Biochemist: The target is a PCI domain-containing protein from Candidatus Lokiarchaeota archaeon.

Target sequence: MDANHFVRDLNDAKKLMRNEKYLDALCILNKLKEADKAGNFDYNLTHKLYQLISNSQSLYNQQRVLSVVKKISHEQRSISFIDLKEMLNKQENVELDEQILRREVEILILRSLLNCKIKGNDLVF

Starting minibinder: DEEFIEEAEKIFGKLHEEFKEIFKDPDSEDAEEKVDLVLEKARELFREARKYAKKSFDDEEREEAIRIVYMLMNDILQLILDFLRKREQ

The two are predicted to dock like this:
Amino acid sequence: MDANHFVRDLNDAKKLMRNEKYLDALCILNKLKEADKAGNFDYNLTHKLYQLISNSQSLYNQQRVLSVVKKISHEQRSISFIDLKEMLNKQENVELDEQILRREVEILILRSLLNCKIKGNDLVF
Amino acid sequence: DEEFIEEAEKIFGKLHEEFKEIFKDPDSEDAEEKVDLVLEKARELFREARKYAKKSFDDEEREEAIRIVYMLMNDILQLILDFLRKREQ
């Protein structure tokens, strides 16, 4: 894959991300990740590739977490991250380890999309 | 529209680079203060970018502009939280 083709695919992935089609974007980005392993692309392109992968995965995770947490906040005063992880897996078919799940919740709080607090291993509404 | 995206990417890109410099020395005396400053700058820019988009664009362009600002802000927040977690260890 030449550098011009790589850049076109990066831009296609960015367009998908702008439309909140994160899984479709990750499909392209993962193919570019494999091409990057086999090729010798410019460092700036490789850096941008991994930024987009991380950002797409995080944004997708946040959408799924937000959906589940907002539903829970109407039913309960708190939930453990272990239980939240299990509900996320069952309801959204998303498996995150607890450390990643906590990070995504922290980002949602910093973005002011969730109005809750983390206390130990619990998310409190 | 296209000018808004380019300006937003430029501004958030500069913040991203500023934070990367802080990240190189996470144990410095003023690292936490510098992180708080970068976080506050990012929040201000996020608010201003959203305000501008709501005033300047119609419904579809506004939603696209806001999504782009979310993408740029998410990049910075990931770096901040990675840094904070490294300091806790």
């Amino acid at each position: 894959m030449d550098a011009n083709h790589f850049v076109r695919d990066l831009n296609d992935a960015k367009k998908l991300m702008r439309n909140e089609k994160y899984l479709d974007a990750l499909c392209i980005l993962n193919k570019l990740k494999e091409a990057d392993k086999a090729g010798n692309f410019d460092y700036n392109l490789t850096h941008k590739l991994y930024q987009l992968i991380s950002n797409s995965q995080s944004l997708y995770n946040q959408q799924r977490v937000l959906s589940v947490v907002k539903k829970i906040s109407h039913e309960q005063r708190s939930i453990s991250f272990i239980d939240l992880k299990e509900m996320l897996n069952k309801q959204e078919n998303v498996e995150l380890d607890e450390q990643i799940l906590r990070r995504e919740v922290e980002i949602l709080i910093l973005r002011s999309l969730l109005n809750c607090k983390i206390k130990g291993n619990d998310l409190v509404f | 529209d296209e000018e808004f995206i380019e300006e937003a990417e430029k501004i958030f890109g500069k913040l991203h680079e500023e934070f990367k410099e802080i990240f190189k020395d996470p144990d410095s005396e003023d690292a936490e203060e510098k992180v708080d400053l970068v976080l506050e700058k990012a929040r201000e820019l996020f608010r201003e970018a959203r305000k501008y988009a709501k005033k300047s664009f119609d419904d579809e362009e506004r939603e696209e502009a806001i999504r782009i600002v979310y993408m740029l802000m998410n990049d910075i927040l990931q770096l901040i939280l990675d840094f904070l977690r490294k300091r806790e260890q």

Structural biologist: Nothing here is measured in a lab; structures and outcomes alike come from computer prediction.

Biochemist: Does L81→V, in the binder's third helix, outperform the starting sequence?

Structural biologist: The starting design has no reliable placement, so L81 has no assignable contacts. The variant is predicted to outperform it and becomes the parent sequence. V81 rests against target R103 and E106, where a compact side chain may let the helix settle closer.

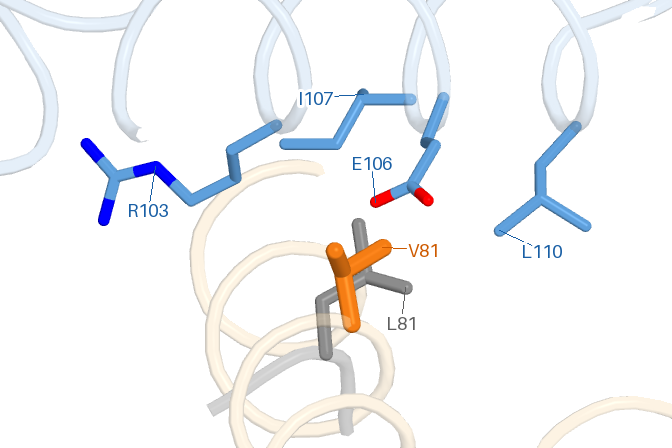
L81→V near target R103, E106, I107 and L110, with the old side chain gray, the new one orange and target residues blue. Each close-up shows one of several predicted models, with close polar atoms joined by dashes; some don't hold up in repeat predictions, and the text doesn't count them.

Biochemist: Is the binder improved by Y70→R + D75→S + L77→P?

Structural biologist: In that same helix, Y70 lies against target R111, D75 hydrogen-bonds to N55, and L77 contacts I107, L110 and R111. It appears not; predicted binding worsens, and the placement becomes uncertain. Proline could disrupt the helix, and arginine could repel target R111.

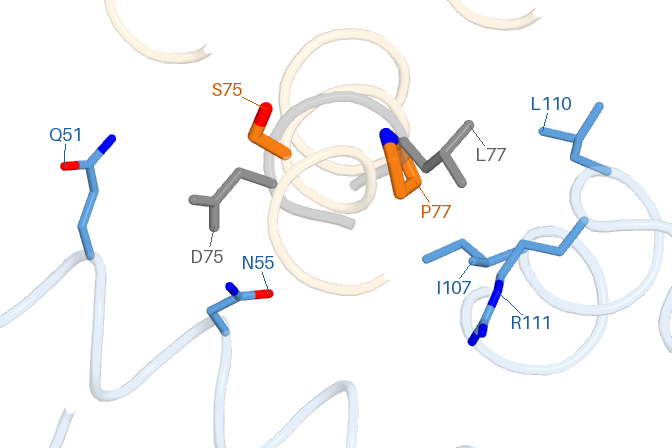
L77→P and D75→S laid onto the earlier pose, near target N55, I107, L110 and R111.

Biochemist: What happens to binding with E9→M + L39→A + Y70→D?

Structural biologist: E9, in the first helix, forms a salt bridge with target K14; L39, in the second, grazes L110; Y70 meets R111. Predicted binding decreases, with no dependable pose. Losing the salt bridge may hurt, but the three effects cannot be separated.

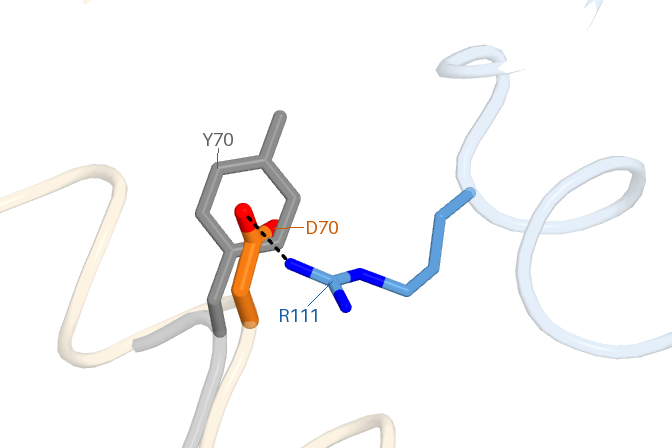
Y70→D beside target R111.

Biochemist: Where does R67→Y + Y70→Q land relative to the parent sequence?

Structural biologist: Binder R67 hydrogen-bonds to the backbone of target R18 and leans on E20, while Y70 contacts R111. The prediction puts it below, without a settled binding mode. Removing a positive charge beside target E20 is one plausible cost.

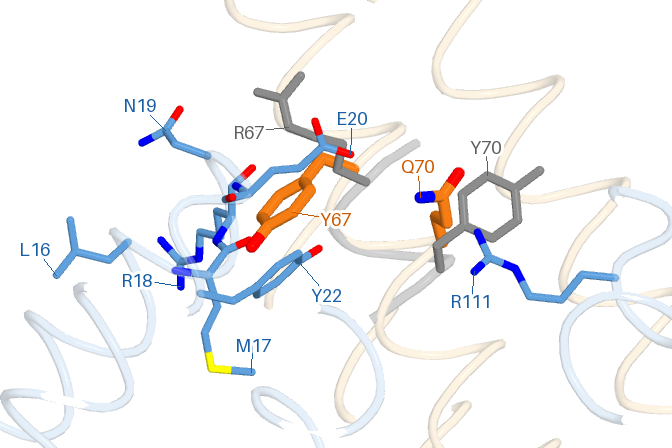
R67→Y and Y70→Q laid onto the earlier pose, near target R18, E20 and R111.

Biochemist: Does M71→I + N74→D + Q78→T outperform the parent sequence?

Structural biologist: M71 touches target M17 and L59, its backbone bonding to N55. N74 hydrogen-bonds to target N55, S58 and Q62 and touches L59; Q78 bonds to S54 and contacts S58. No, it is predicted to underperform badly, and no clear pose emerges. Aspartate cannot donate hydrogen bonds as asparagine does, which may upset that polar network.

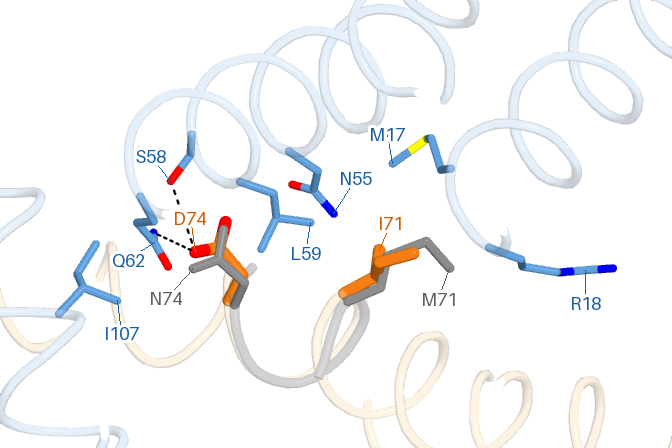
N74→D and M71→I near target M17, N55, S58, L59 and Q62.

Biochemist: Is the binder improved by R67→K + Y70→E?

Structural biologist: Again, R67 engages target R18 and E20, and Y70 lies on R111. It appears so in the prediction, and this becomes the parent sequence. K67 forms a salt bridge with target E20, and E70 with R111. Binder E64 also pairs with target R18, and Q78 bonds to R103, though R85 stops packing there. Complementary charges probably help, but neither substitution is tested alone.

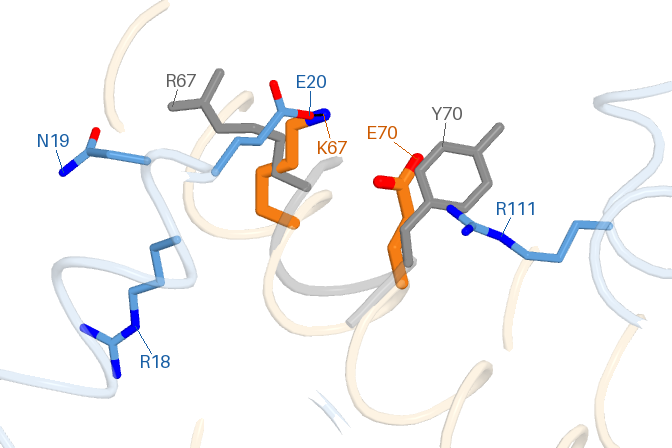
R67→K and Y70→E near target R18, E20 and R111.

Biochemist: Suppose we introduce L39→M + K67→D. What happens to binding?

Structural biologist: L39 only brushes target L110, while K67 lies along R18 and pairs with E20. Predicted binding falls sharply, and the pose is no longer trustworthy. Aspartate probably turns attraction to target E20 into repulsion, though the methionine may contribute.

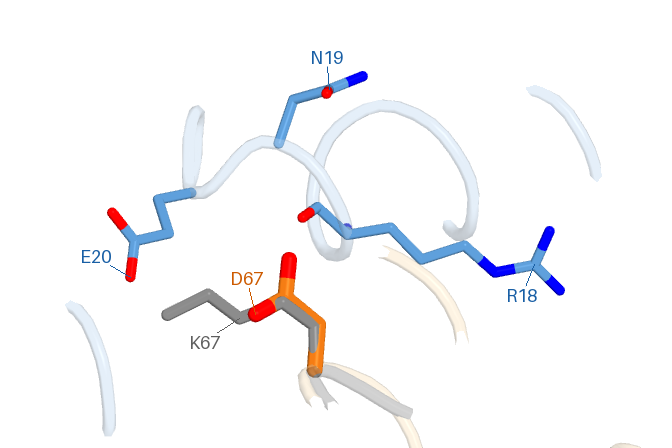
K67→D laid onto the earlier pose, near target R18, N19 and E20.

Biochemist: Where does K67→L + V81→F land?

Structural biologist: K67 holds that salt bridge, and V81 nestles among target R103, E106 and I107. Below the parent sequence, by prediction. L67 touches target M17 and R18 but loses E20, and F81 keeps only R103. Neighboring contacts rearrange, and binder E64 loses its salt bridge. Both the missing charge and the bulky ring could be responsible.

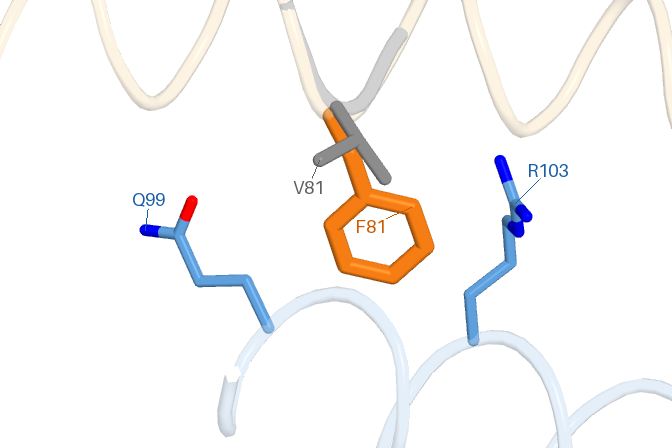
V81→F near target Q99 and R103, with the old binder laid onto the new pose.

Biochemist: Does N74→W + Q78→Y outperform the parent sequence?

Structural biologist: N74 bonds to target N55, S58 and Q62, and Q78 to S54 and R103. No, the prediction is far worse, with no credible placement. Two large aromatics likely crowd the center of the interface and displace its hydrogen bonds.

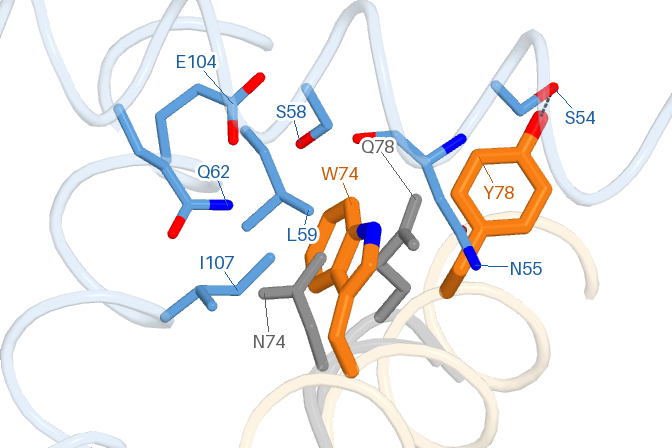
N74→W and Q78→Y near target S54, N55, S58, Q62 and I107.

Biochemist: Is the binder improved by Q78→I + R85→M?

Structural biologist: Q78 has those bonds to target S54 and R103, and R85 bonds to the backbone of Q99. It appears so, by a large predicted margin, giving a new parent sequence. I78 sits against target S58, and M85 along Q99, R102 and R103. Binder H16 and K20 gain hydrogen bonds to target Q51 and H47, while R43 loses its bond to L110. Nonpolar packing may outweigh the lost bonds, and methionine removes a positive charge near two target arginines. The credit belongs to the pair.

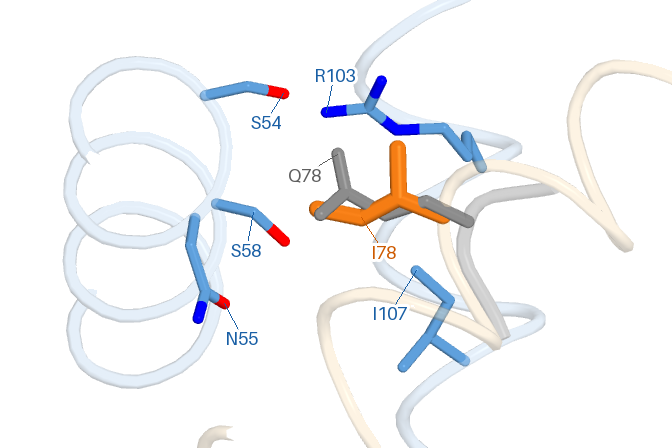
Q78→I near target S54, N55, S58, R103 and I107.

Biochemist: What happens with L77→Q + I78→Y?

Structural biologist: L77 rests on target I107 and R111, and I78 on S58. Predicted binding drops steeply. Q77 touches target I107 and L110, and Y78 reaches S58, R103 and I107, but binder H16 and K20 lose their new bonds and V81 leaves I107. The ring may shift the binder, while glutamine probably suits that hydrophobic patch poorly.

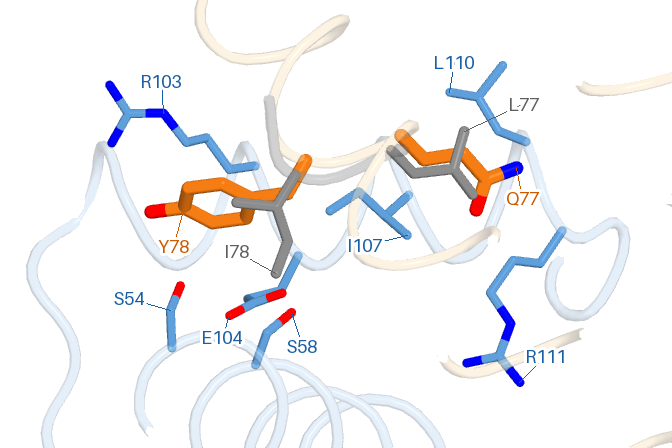
I78→Y and L77→Q near target S58, R103, I107 and L110.

Biochemist: Where does E64→Q + I68→R + L77→N land?

Structural biologist: E64 skims target R18, I68 packs against it, and L77 covers I107 and R111. Far below the parent sequence in the prediction. Q64 bonds to target N19, but R68 brings positive charge close to R18. N77 puts a polar amide against target I107 and L110, and binder E70 loses its salt bridge. Repulsion and poorer hydrophobic contact may both count.

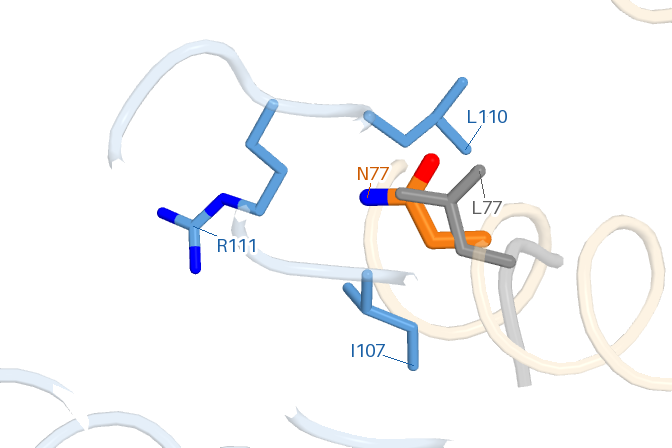
L77→N near target I107, L110 and R111.

Biochemist: Does R43→A outperform the parent sequence?

Structural biologist: R43, in the second helix, makes only glancing contact with target L110. No, it is predicted to underperform. A43 has no persistent target contact. So small a loss hardly explains the result, although arginine bonds to the backbone of target L110 in earlier models.

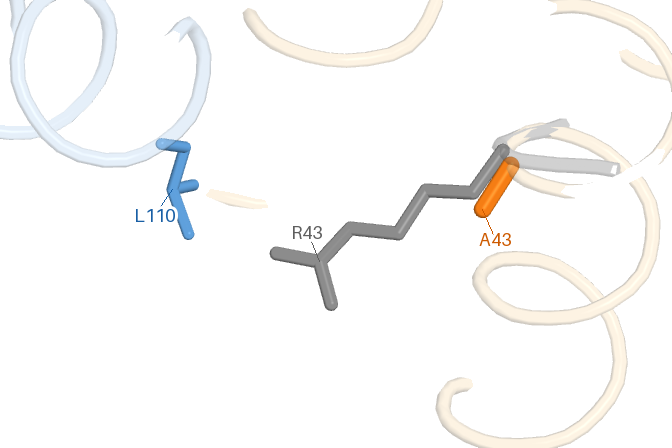
R43→A beside target L110.

Biochemist: Is the binder improved by D75→A + I78→V?

Structural biologist: D75 lies against target N55, and I78 against S58. It appears not; predicted binding weakens. A75 bonds to target N55 through its backbone, V78 contacts R103 and I107 instead of S58, and binder M71 leaves R18. The smaller side chains may fill the interface less well.

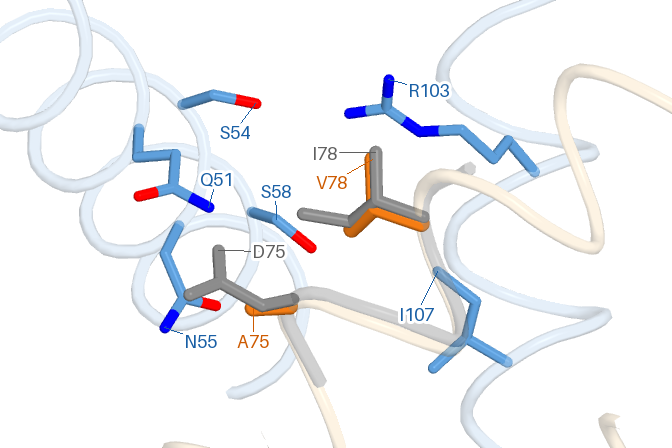
I78→V and D75→A near target N55, S58, R103 and I107.

Biochemist: What does K67→M do to binding?

Structural biologist: In this parent sequence, K67 lies against target E20. Predicted binding decreases. M67 contacts target R18 instead, and binder H16 and K20 lose their hydrogen bonds. Methionine is similarly long but uncharged, so this single substitution suggests that positive charge matters here.

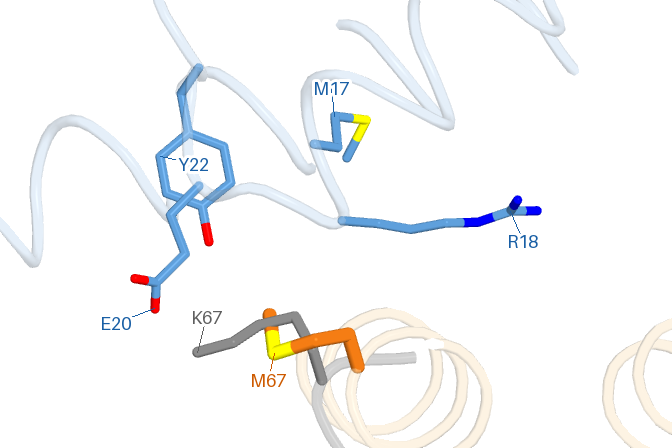
K67→M near target M17, R18, E20 and Y22.

Biochemist: Where does H16→Y + V69→A + M71→I land?

Structural biologist: H16 bonds to target Q51, V69 has no lasting target contact, and M71 touches M17 and R18, its backbone bonding to N55. It is predicted to land above the parent sequence and replaces it. Y16 packs against target Q51, A69 stays out of contact, and I71 keeps methionine's contacts and adds L59. Binder R43 regains its bond to target L110, and D75 meets Q51. Better packing is plausible, though no substitution is isolated. M71→I also appears in the earlier unfavorable trio, so its partners there may explain that loss.

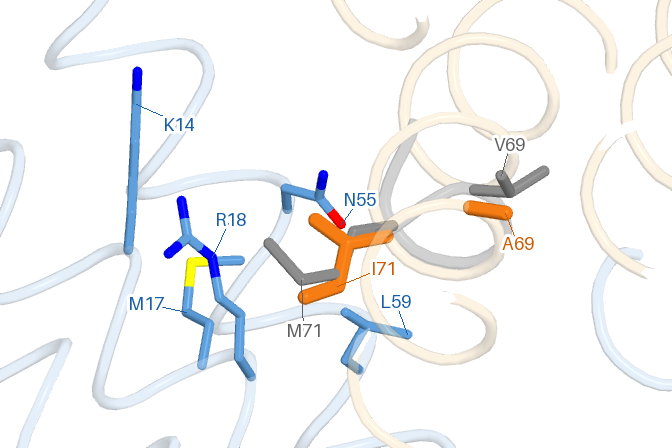
M71→I and V69→A, with target K14, M17, R18, N55 and L59.

Biochemist: Does L77→E outperform the parent sequence?

Structural biologist: L77 contacts target I107, L110 and R111. No, it is predicted to underperform. E77 still touches target I107 and forms a salt bridge with R111, but binder E70 loses its own, and R43 loses its bond to L110. The variant seems to trade one salt bridge for another while sacrificing hydrophobic packing.

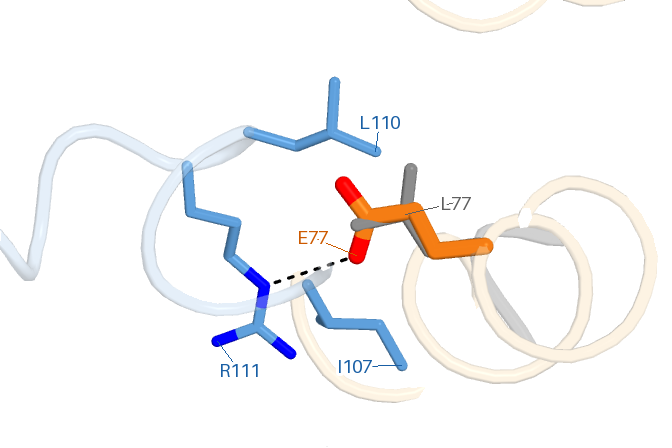
L77→E near target I107, L110 and R111.

Biochemist: Which design comes out best overall?

Structural biologist: The one carrying H16→Y + R67→K + V69→A + Y70→E + M71→I + Q78→I + L81→V + R85→M. It is predicted to bind far better than the start, with a confidently modelled interface.

Final sequence: DEEFIEEAEKIFGKLYEEFKEIFKDPDSEDAEEKVDLVLEKARELFREARKYAKKSFDDEEREEAIKIAEILMNDILILIVDFLMKREQ

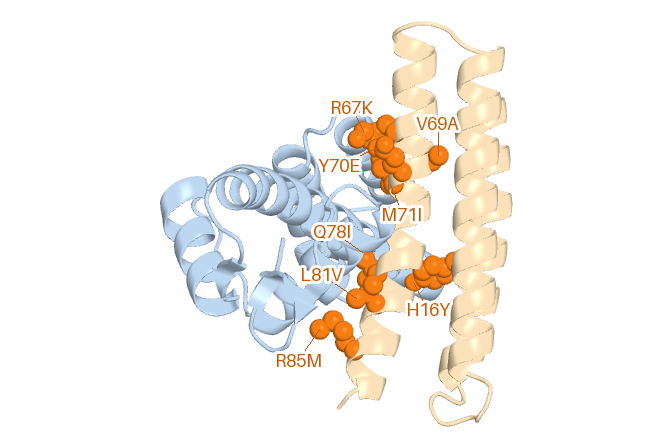
The final complex, with the target pale blue, the binder pale orange and side chains that differ from the start as orange spheres.

Biochemist: What does this target want from a binder?

Structural biologist: The predictions favor an interface carried mainly by the third helix, with moderately sized nonpolar side chains. Binder I71 lies on target M17, R18 and L59; L77 on I107, L110 and R111; I78 on S58; V81 on R103, E106 and I107; and M85 on Q99 and R103. Among them, binder N74 hydrogen-bonds to target N55, S58 and Q62, and D75 to Q51 and N55.

Around these, the models favor matched charges: binder K67 with target E20, E70 with R111, D82 with R103, and E9 with K14, though the roles of D82 and E9 are never isolated. Binder Y16 and R43 add support at target Q51 and L110.

The predictions disfavor losing the positive charge at binder position 67 or the arginine at 43, and putting glutamate at 77. On weaker evidence from combined substitutions, they also argue against proline or amides at 77, aromatics at 74, 78 or 81, shrinking 75 and 78, and placing arginine at 68 or 70, where it faces the target's own arginines.